# Shaping a nanobody against a Selenomonas helix-turn-helix protein

How does a binder grip a surface that is both greasy and charged? On this putative YlxM/p13-like helix-turn-helix protein from Selenomonas, nonpolar Ile49 and Met52 share a site with positive Lys43 and Arg53. Burying the first pair sheds water favorably, while burying the second usually demands polar partners.

Target: MNQKSKDARSQLKRATRREFERLVYEAMLTPMQEHIIRLHIVKDVSVPIIAMRMALSETTVRNNLAAIYDKVAKI

Starting nanobody: QVQLQESGGGLVQAGGSLRLSCAASGRTLSNYIVGWFRQAPGKEREFVATIRPGDGSTYYTDSVKGRFTISRDNAKNTVYLQMNSLKPDDTAVYYCAAVDERLLYSPVRDDPVYWGQGTQVTVSS

Computed backbone of the complex, before any changes:
């Protein structure tokens, strides 16, 4: 994961509730991406457990996380 | 608290079948998403299959689709994994896991994942 994406992940983890909602809104995430990022960042759910809960492959979860961080990094 | 106990593992020839059980105690699984995971030697634990409460909808990872069937028996408080057409690549320790579906959008981190201790499946060629 590149430095801009690491910074975006860190920004999401440190965000207040209001700032998190702003970042999610401005990143123009898909509904699936919003669900994934809320599970992963807000509720601290691991990728395999997200896969189980959302009925997705682990690869799909990881790919969407990378895409989310790229979107947040471009804000 | 939920306590999970897997059973039904063993040694089987390629092409054979096994049925794994995940029996729960402490609480009923009726509101729980239940899944199976597996871990082969030297590899990370991977997601295999899941069954949701309510409508009982299921999902399978591509490598097991058409061969494995997850099912739920609420009367026995047990989830099963029927494994058919087994391949040597299916050799692993199999774990069941459960998460309470009702905690999906809780604003606090209050979503414990309950794990069993695992059951070994070995598929010989």
């Amino acid at each position: 994961m590149n430095q801009k994406s690491k910074d975006a992940r860190s920004q999401l983890k440190r965000a207040t509730r209001r700032e998190f909602e702003r970042l999610v809104y401005e990143a123009m995430l898909t509904p699936m991406q919003e669900h994934i990022i809320r599970l992963h960042i807000v509720k601290d759910v691991s990728v395999p457990i997200i896969a189980m809960r959302m009925a997705l492959s682990e690869t799909t979860v990881r790919n969407n996380l990378a895409a989310i961080y790229d979107k947040v990094a471009k804000i | 608290q939920v306590q999970l106990q897997e059973s039904g593992g063993g040694l089987v020839q390629a092409g054979g079948s096994l049925r794994l059980s995940c029996a729960a105690s402490g609480r009923t699984l009726s509101n729980y998403i239940v899944g199976w995971f597996r871990q082969a030697p030297g590899k990370e634990r991977e997601f295999v299959a899941t069954i949701r409460p309510g409508d009982g909808s299921t999902y399978y990872t591509d490598s097991v689709k058409g061969r494995f069937t997850i099912s739920r028996d609420n009367a026995k408080n047990t989830v099963y994994l029927q494994m058919n057409s087994l391949k040597p690549d299916d050799t692993a320790v199999y774990y069941c896991a459960a998460v309470d579906e009702r905690l999906l959008y809780s604003p606090v981190r209050d979503d414990p994942v309950y794990w069993g201790q695992g059951t070994q499946v070995t598929v010989s060629s």

Every structure and binding outcome here is a computer prediction, not a measurement. Numbering is sequential along each chain, not by an antibody scheme. Each mutant changes the template, the best nanobody so far.

## p.Arg109Ala

Problem: Arg109, in the binder's CDR3 loop, rests against target Lys43 and Asp44, forming a salt bridge with the latter. Does predicted binding drop with alanine?

Solution: Yes, steeply, and no reliable pose emerges. Alanine probably leaves too little side chain to support this stretch of loop.

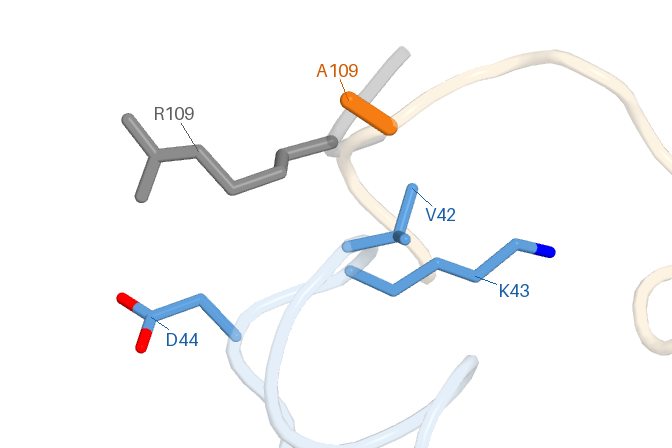
p.Arg109Ala near target Val42, Lys43 and Asp44, with the old side chain gray, the new orange and target residues blue. In every panel, a dashed line is a polar contact in that particular model; only those that persist from model to model count as bonds in the text.

## p.Gly35Ala

Problem: Gly35 in CDR1 grazes target Met52. Is an added methyl a gain, loss or wash?

Solution: A large predicted loss, with no dependable placement. Glycine may leave space that the methionine needs.

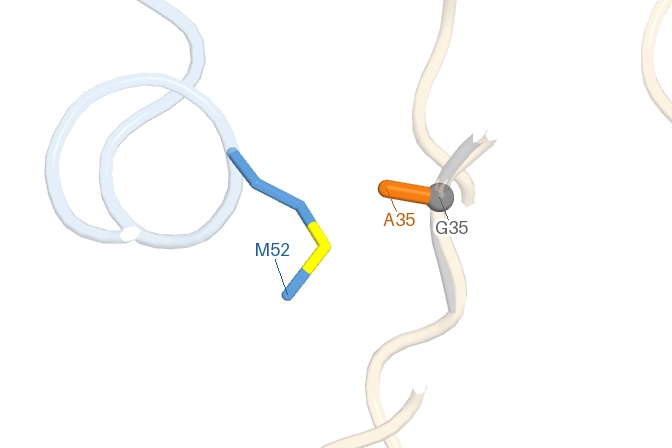
p.Gly35Ala overlaid on the template's pose, by target Met52.

## p.Leu104Val + p.Arg109Tyr

Problem: In CDR3, Leu104 leans on target His35, while Arg109 pairs with target Asp44. Are these changes likely to harm binding?

Solution: Yes, severely, and the modelled pose is uncertain. Valine shortens the reach and tyrosine substitutes a rigid ring, but their effects cannot be separated.

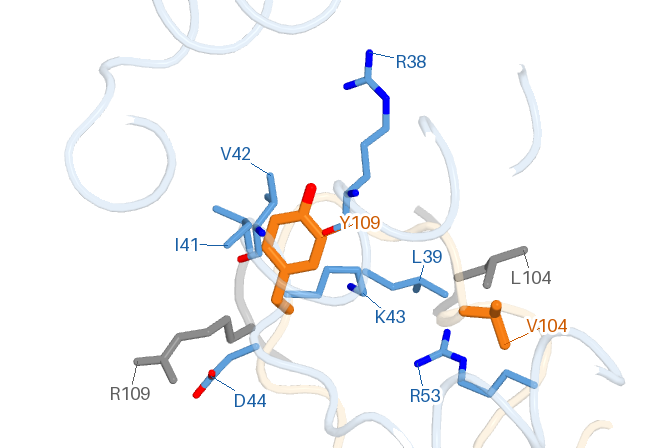
p.Leu104Val + p.Arg109Tyr overlaid on the template's pose, near target Leu39, Lys43 and Asp44.

## p.Leu103Ser

Problem: Leu103 in CDR3 only brushes target Lys43 and Arg53. Would serine tighten or loosen the grip?

Solution: Loosen it, the model predicts. Serine hydrogen-bonds to target Arg53, but contacts shift elsewhere: binder Leu104 trades target His35 for Met54, and binder Tyr59 loses target Leu56 and Ser57. The new bond apparently cannot repay that rearrangement.

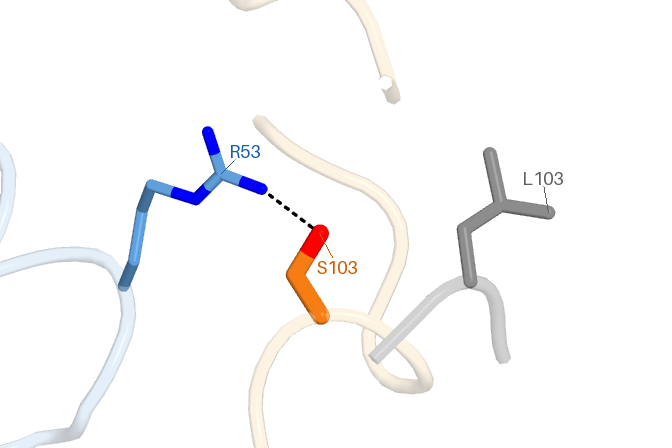
p.Leu103Ser by target Arg53, with the template overlaid on the new pose.

## p.Gly54Ser + p.Ser57Ala

Problem: Neither of these CDR2 residues touches the target consistently. Does predicted binding fall when both change?

Solution: Yes, it falls. The replacements make no lasting contact either, yet binder Leu104 loses target His35. The local contacts do not explain this.

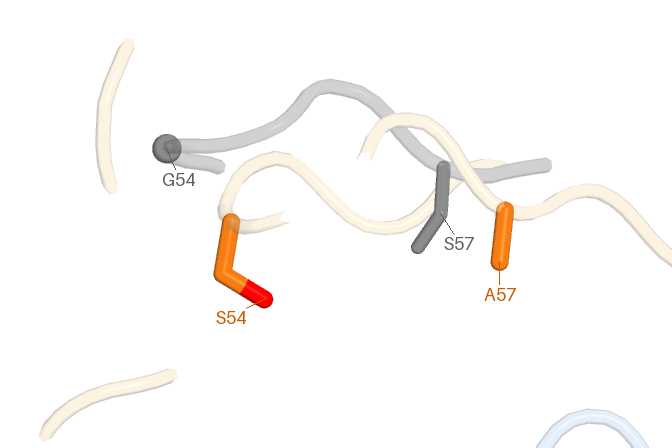
p.Gly54Ser + p.Ser57Ala, with no target residue close enough to draw.

## p.Val99Gly + p.Val108Leu

Problem: In CDR3, Val99 sits against target Met52 and Arg53, and Val108 skims target Lys43. Gain, loss or wash?

Solution: A heavy predicted loss, without a trustworthy pose. Glycine may uncover the methionine, though the larger leucine could also contribute.

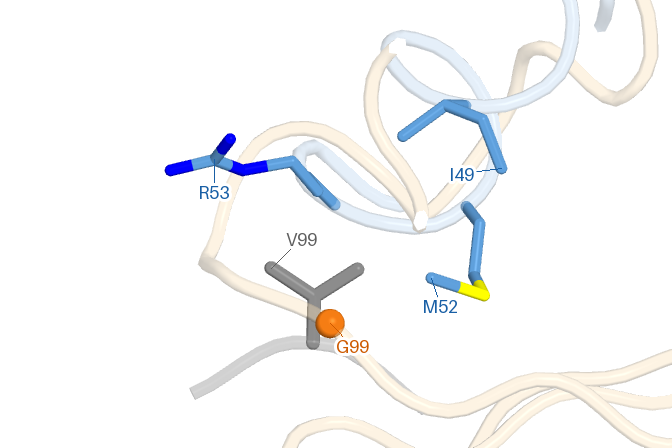
p.Val99Gly overlaid on the template's pose, near target Ile49, Met52 and Arg53.

## p.Leu104Ala + p.Pro107Leu

Problem: Leu104 contacts target His35, while Pro107, also in CDR3, has no regular partner. Is this pair likely to hurt binding?

Solution: Yes, badly, and the model finds no convincing fit. Lost bulk or a floppier loop could be responsible.

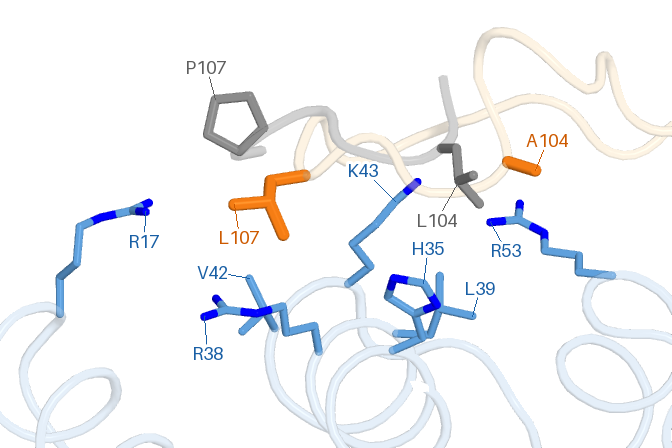
p.Leu104Ala + p.Pro107Leu near target His35, Leu39, Val42 and Lys43.

## p.Leu104Ala

Problem: Now the proline stays, and only the leucine against target His35 is trimmed. Tighter or looser?

Solution: Far looser in the prediction, again without a settled pose. This change suffices alone, suggesting that position 104 needs more than a methyl.

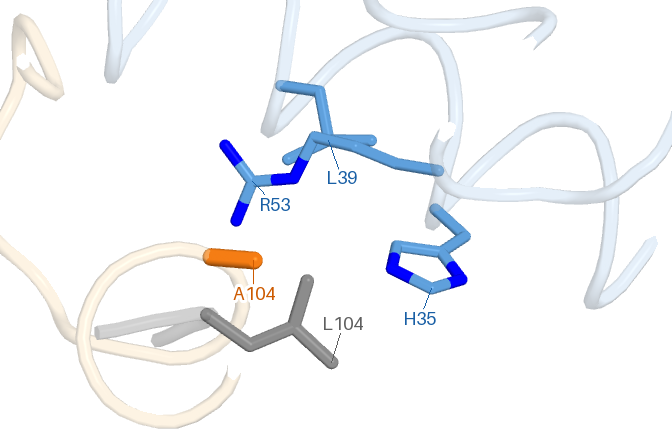
p.Leu104Ala overlaid on the template's pose, near target His35, Leu39 and Arg53.

## p.Arg52Phe + p.Asp111Asn

Problem: Arg52 in CDR2 hydrogen-bonds to the backbone of target Arg53, and Asp111 in CDR3 forms salt bridges with target Lys43 and Arg53. Does predicted binding drop?

Solution: Yes, sharply, leaving the pose unresolved. Phenylalanine cannot donate that bond and asparagine lacks the charge, so either could be to blame.

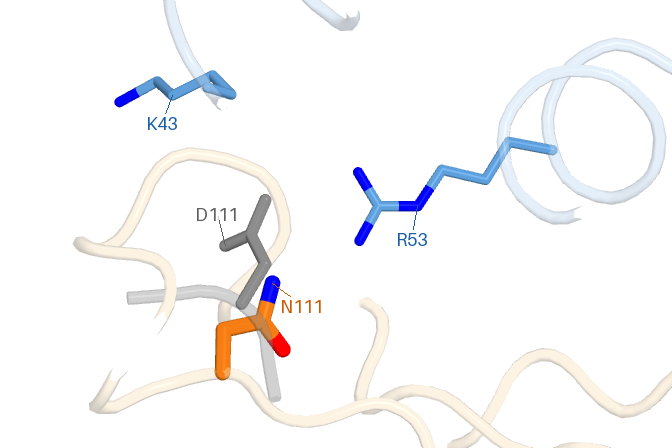
p.Asp111Asn beside target Lys43 and Arg53.

## p.Ile33Glu

Problem: Ile33 in CDR1 lies against target Met52 and Arg53. Is glutamate a gain, loss or wash?

Solution: A large predicted loss, with no credible pose. Despite the nearby arginine, burying a charge against methionine probably costs too much.

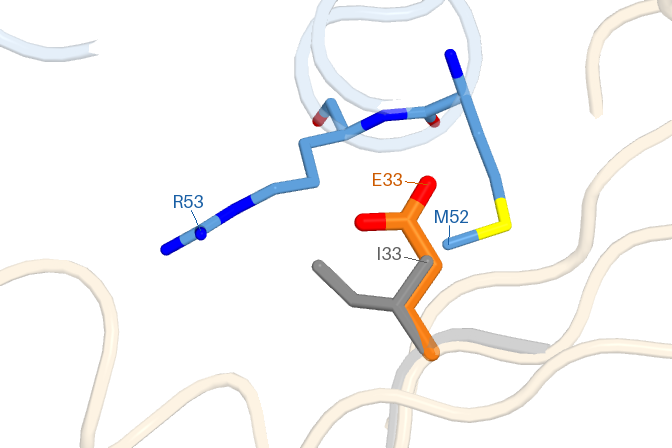
p.Ile33Glu overlaid on the template's pose, by target Met52 and Arg53.

## p.Leu103Trp

Problem: Leu103 makes only glancing contact with target Lys43 and Arg53. Is tryptophan likely to harm binding?

Solution: Yes, greatly, and the model cannot place the mutant reliably. Since serine also fares worse, the position seems to suit a medium nonpolar side chain.

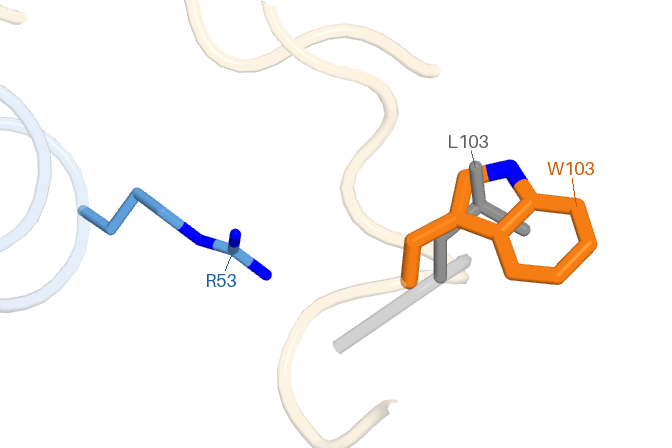
p.Leu103Trp overlaid on the template's pose, by target Arg53.

## p.Leu104His + p.Arg109Ile

Problem: These changes replace the leucine on target His35 and the arginine paired with target Asp44. Would they tighten or loosen the grip?

Solution: Tighten it, by prediction, and this mutant becomes the template. Both new residues hydrogen-bond to target Lys43 through their backbones. Binder Asp100 does likewise with target Arg53, and binder Leu103 meets target Leu39, although binder Asp111 loses its bridge to Arg53.

The loop seems to reseat, making the Asp44 salt bridge dispensable. Neither change earns the credit alone.

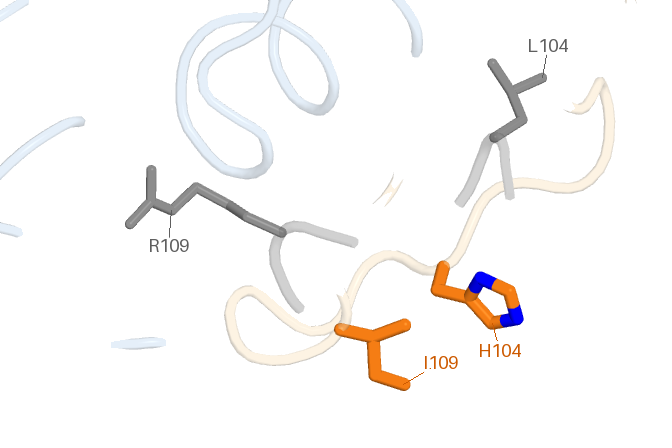
p.Leu104His + p.Arg109Ile, with the template overlaid on the new pose and no target residue close enough to draw.

## p.Val113Ser

Problem: Val113 in CDR3 covers target Ile49. Does predicted binding drop with serine?

Solution: Yes, drastically, and no firm pose remains. A small hydroxyl is probably a poor partner for isoleucine's hydrocarbon.

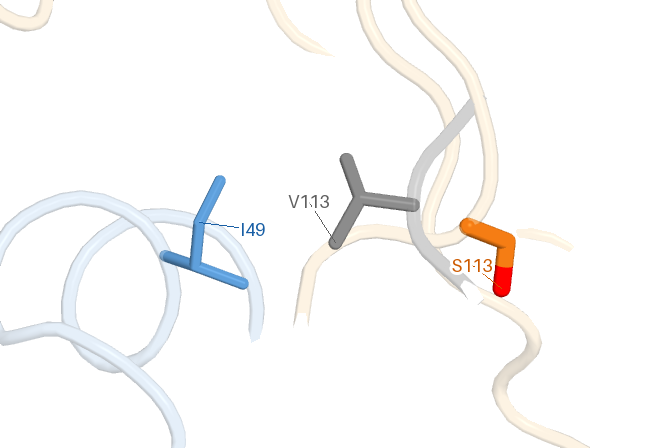
p.Val113Ser overlaid on the template's pose, by target Ile49.

## p.Tyr59Phe

Problem: Tyr59 in CDR2 lies along the target loop of Ala55, Leu56 and Ser57. Is removing its hydroxyl a gain, loss or wash?

Solution: A predicted gain, carried forward into the template. Phenylalanine touches the same residues, so contacts alone do not explain it. Perhaps the ring sheds water more easily without the hydroxyl.

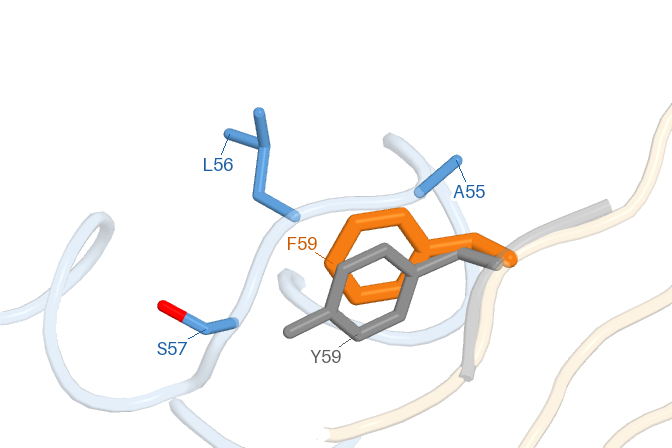
p.Tyr59Phe against target Ala55, Leu56 and Ser57.

## p.Pro107Leu

Problem: In the current template, Pro107 rests on target Val42. Is leucine likely to harm binding?

Solution: Yes, likely so. Leucine merely grazes target Arg17 and Val42. Binder Asp111 regains its bridge to target Arg53, but binder Asp100 and Glu101 lose their backbone bonds to that arginine, and binder Leu103 leaves target Leu39. Proline's rigidity probably holds the loop in register.

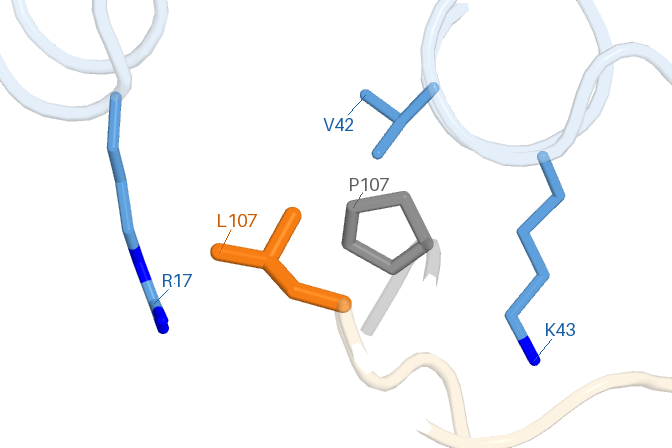
p.Pro107Leu near target Arg17, Val42 and Lys43.

## p.Gly35Asp + p.Asp111Ser

Problem: Gly35 lightly touches target Met52, and Asp111 forms a salt bridge with target Lys43. Would these changes tighten or loosen the grip?

Solution: Loosen it greatly, the model predicts, with no reliable pose. Aspartate may crowd a spot where even alanine fares poorly, while serine gives up the charge pair. Their shares are unknown.

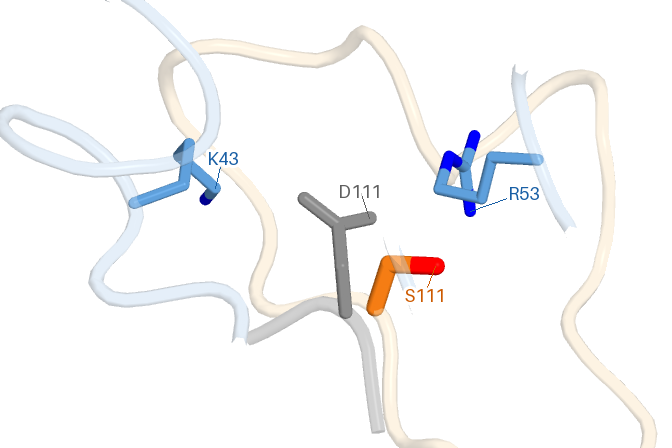
p.Asp111Ser overlaid on the template's pose, by target Lys43 and Arg53.

## What this target wants

The best design is p.Tyr59Phe + p.Leu104His + p.Arg109Ile, with a confidently modelled interface and predicted binding far better than the start.

Final nanobody: QVQLQESGGGLVQAGGSLRLSCAASGRTLSNYIVGWFRQAPGKEREFVATIRPGDGSTFYTDSVKGRFTISRDNAKNTVYLQMNSLKPDDTAVYYCAAVDERLHYSPVIDDPVYWGQGTQVTVSS

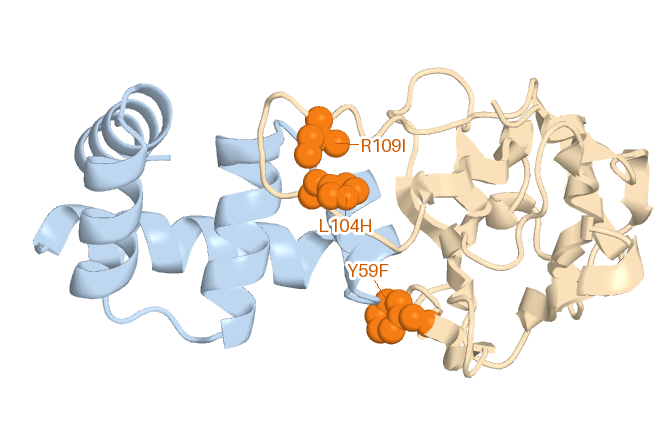
The final complex, target pale blue and binder pale orange, with changed side chains as orange spheres.

The predictions favor nonpolar cover for target Ile49 and Met52, supplied by binder Ile33, Val99 and Val113 and by the untested framework residues Phe37, Phe47 and Trp115. They also favor glycine at binder position 35 and phenylalanine at 59, against the target's Ala55 to Ser57 loop.

Target Lys43 and Arg53 appear best served largely by CDR3's backbone: binder His104, Ser106 and Ile109 bond to the lysine, and Asp100 and Glu101 to the arginine. Binder Asp111 and Arg52 add side-chain bonds, though each is changed only alongside another residue. Binder Leu103 and Pro107 seat the loop on target Leu39 and Val42, while the untested Tyr105 meets target His35 and Arg38.

The predictions argue against polar replacements in the greasy patch, much smaller or larger residues at 103, alanine in place of Leu104 or Arg109, and giving up Pro107.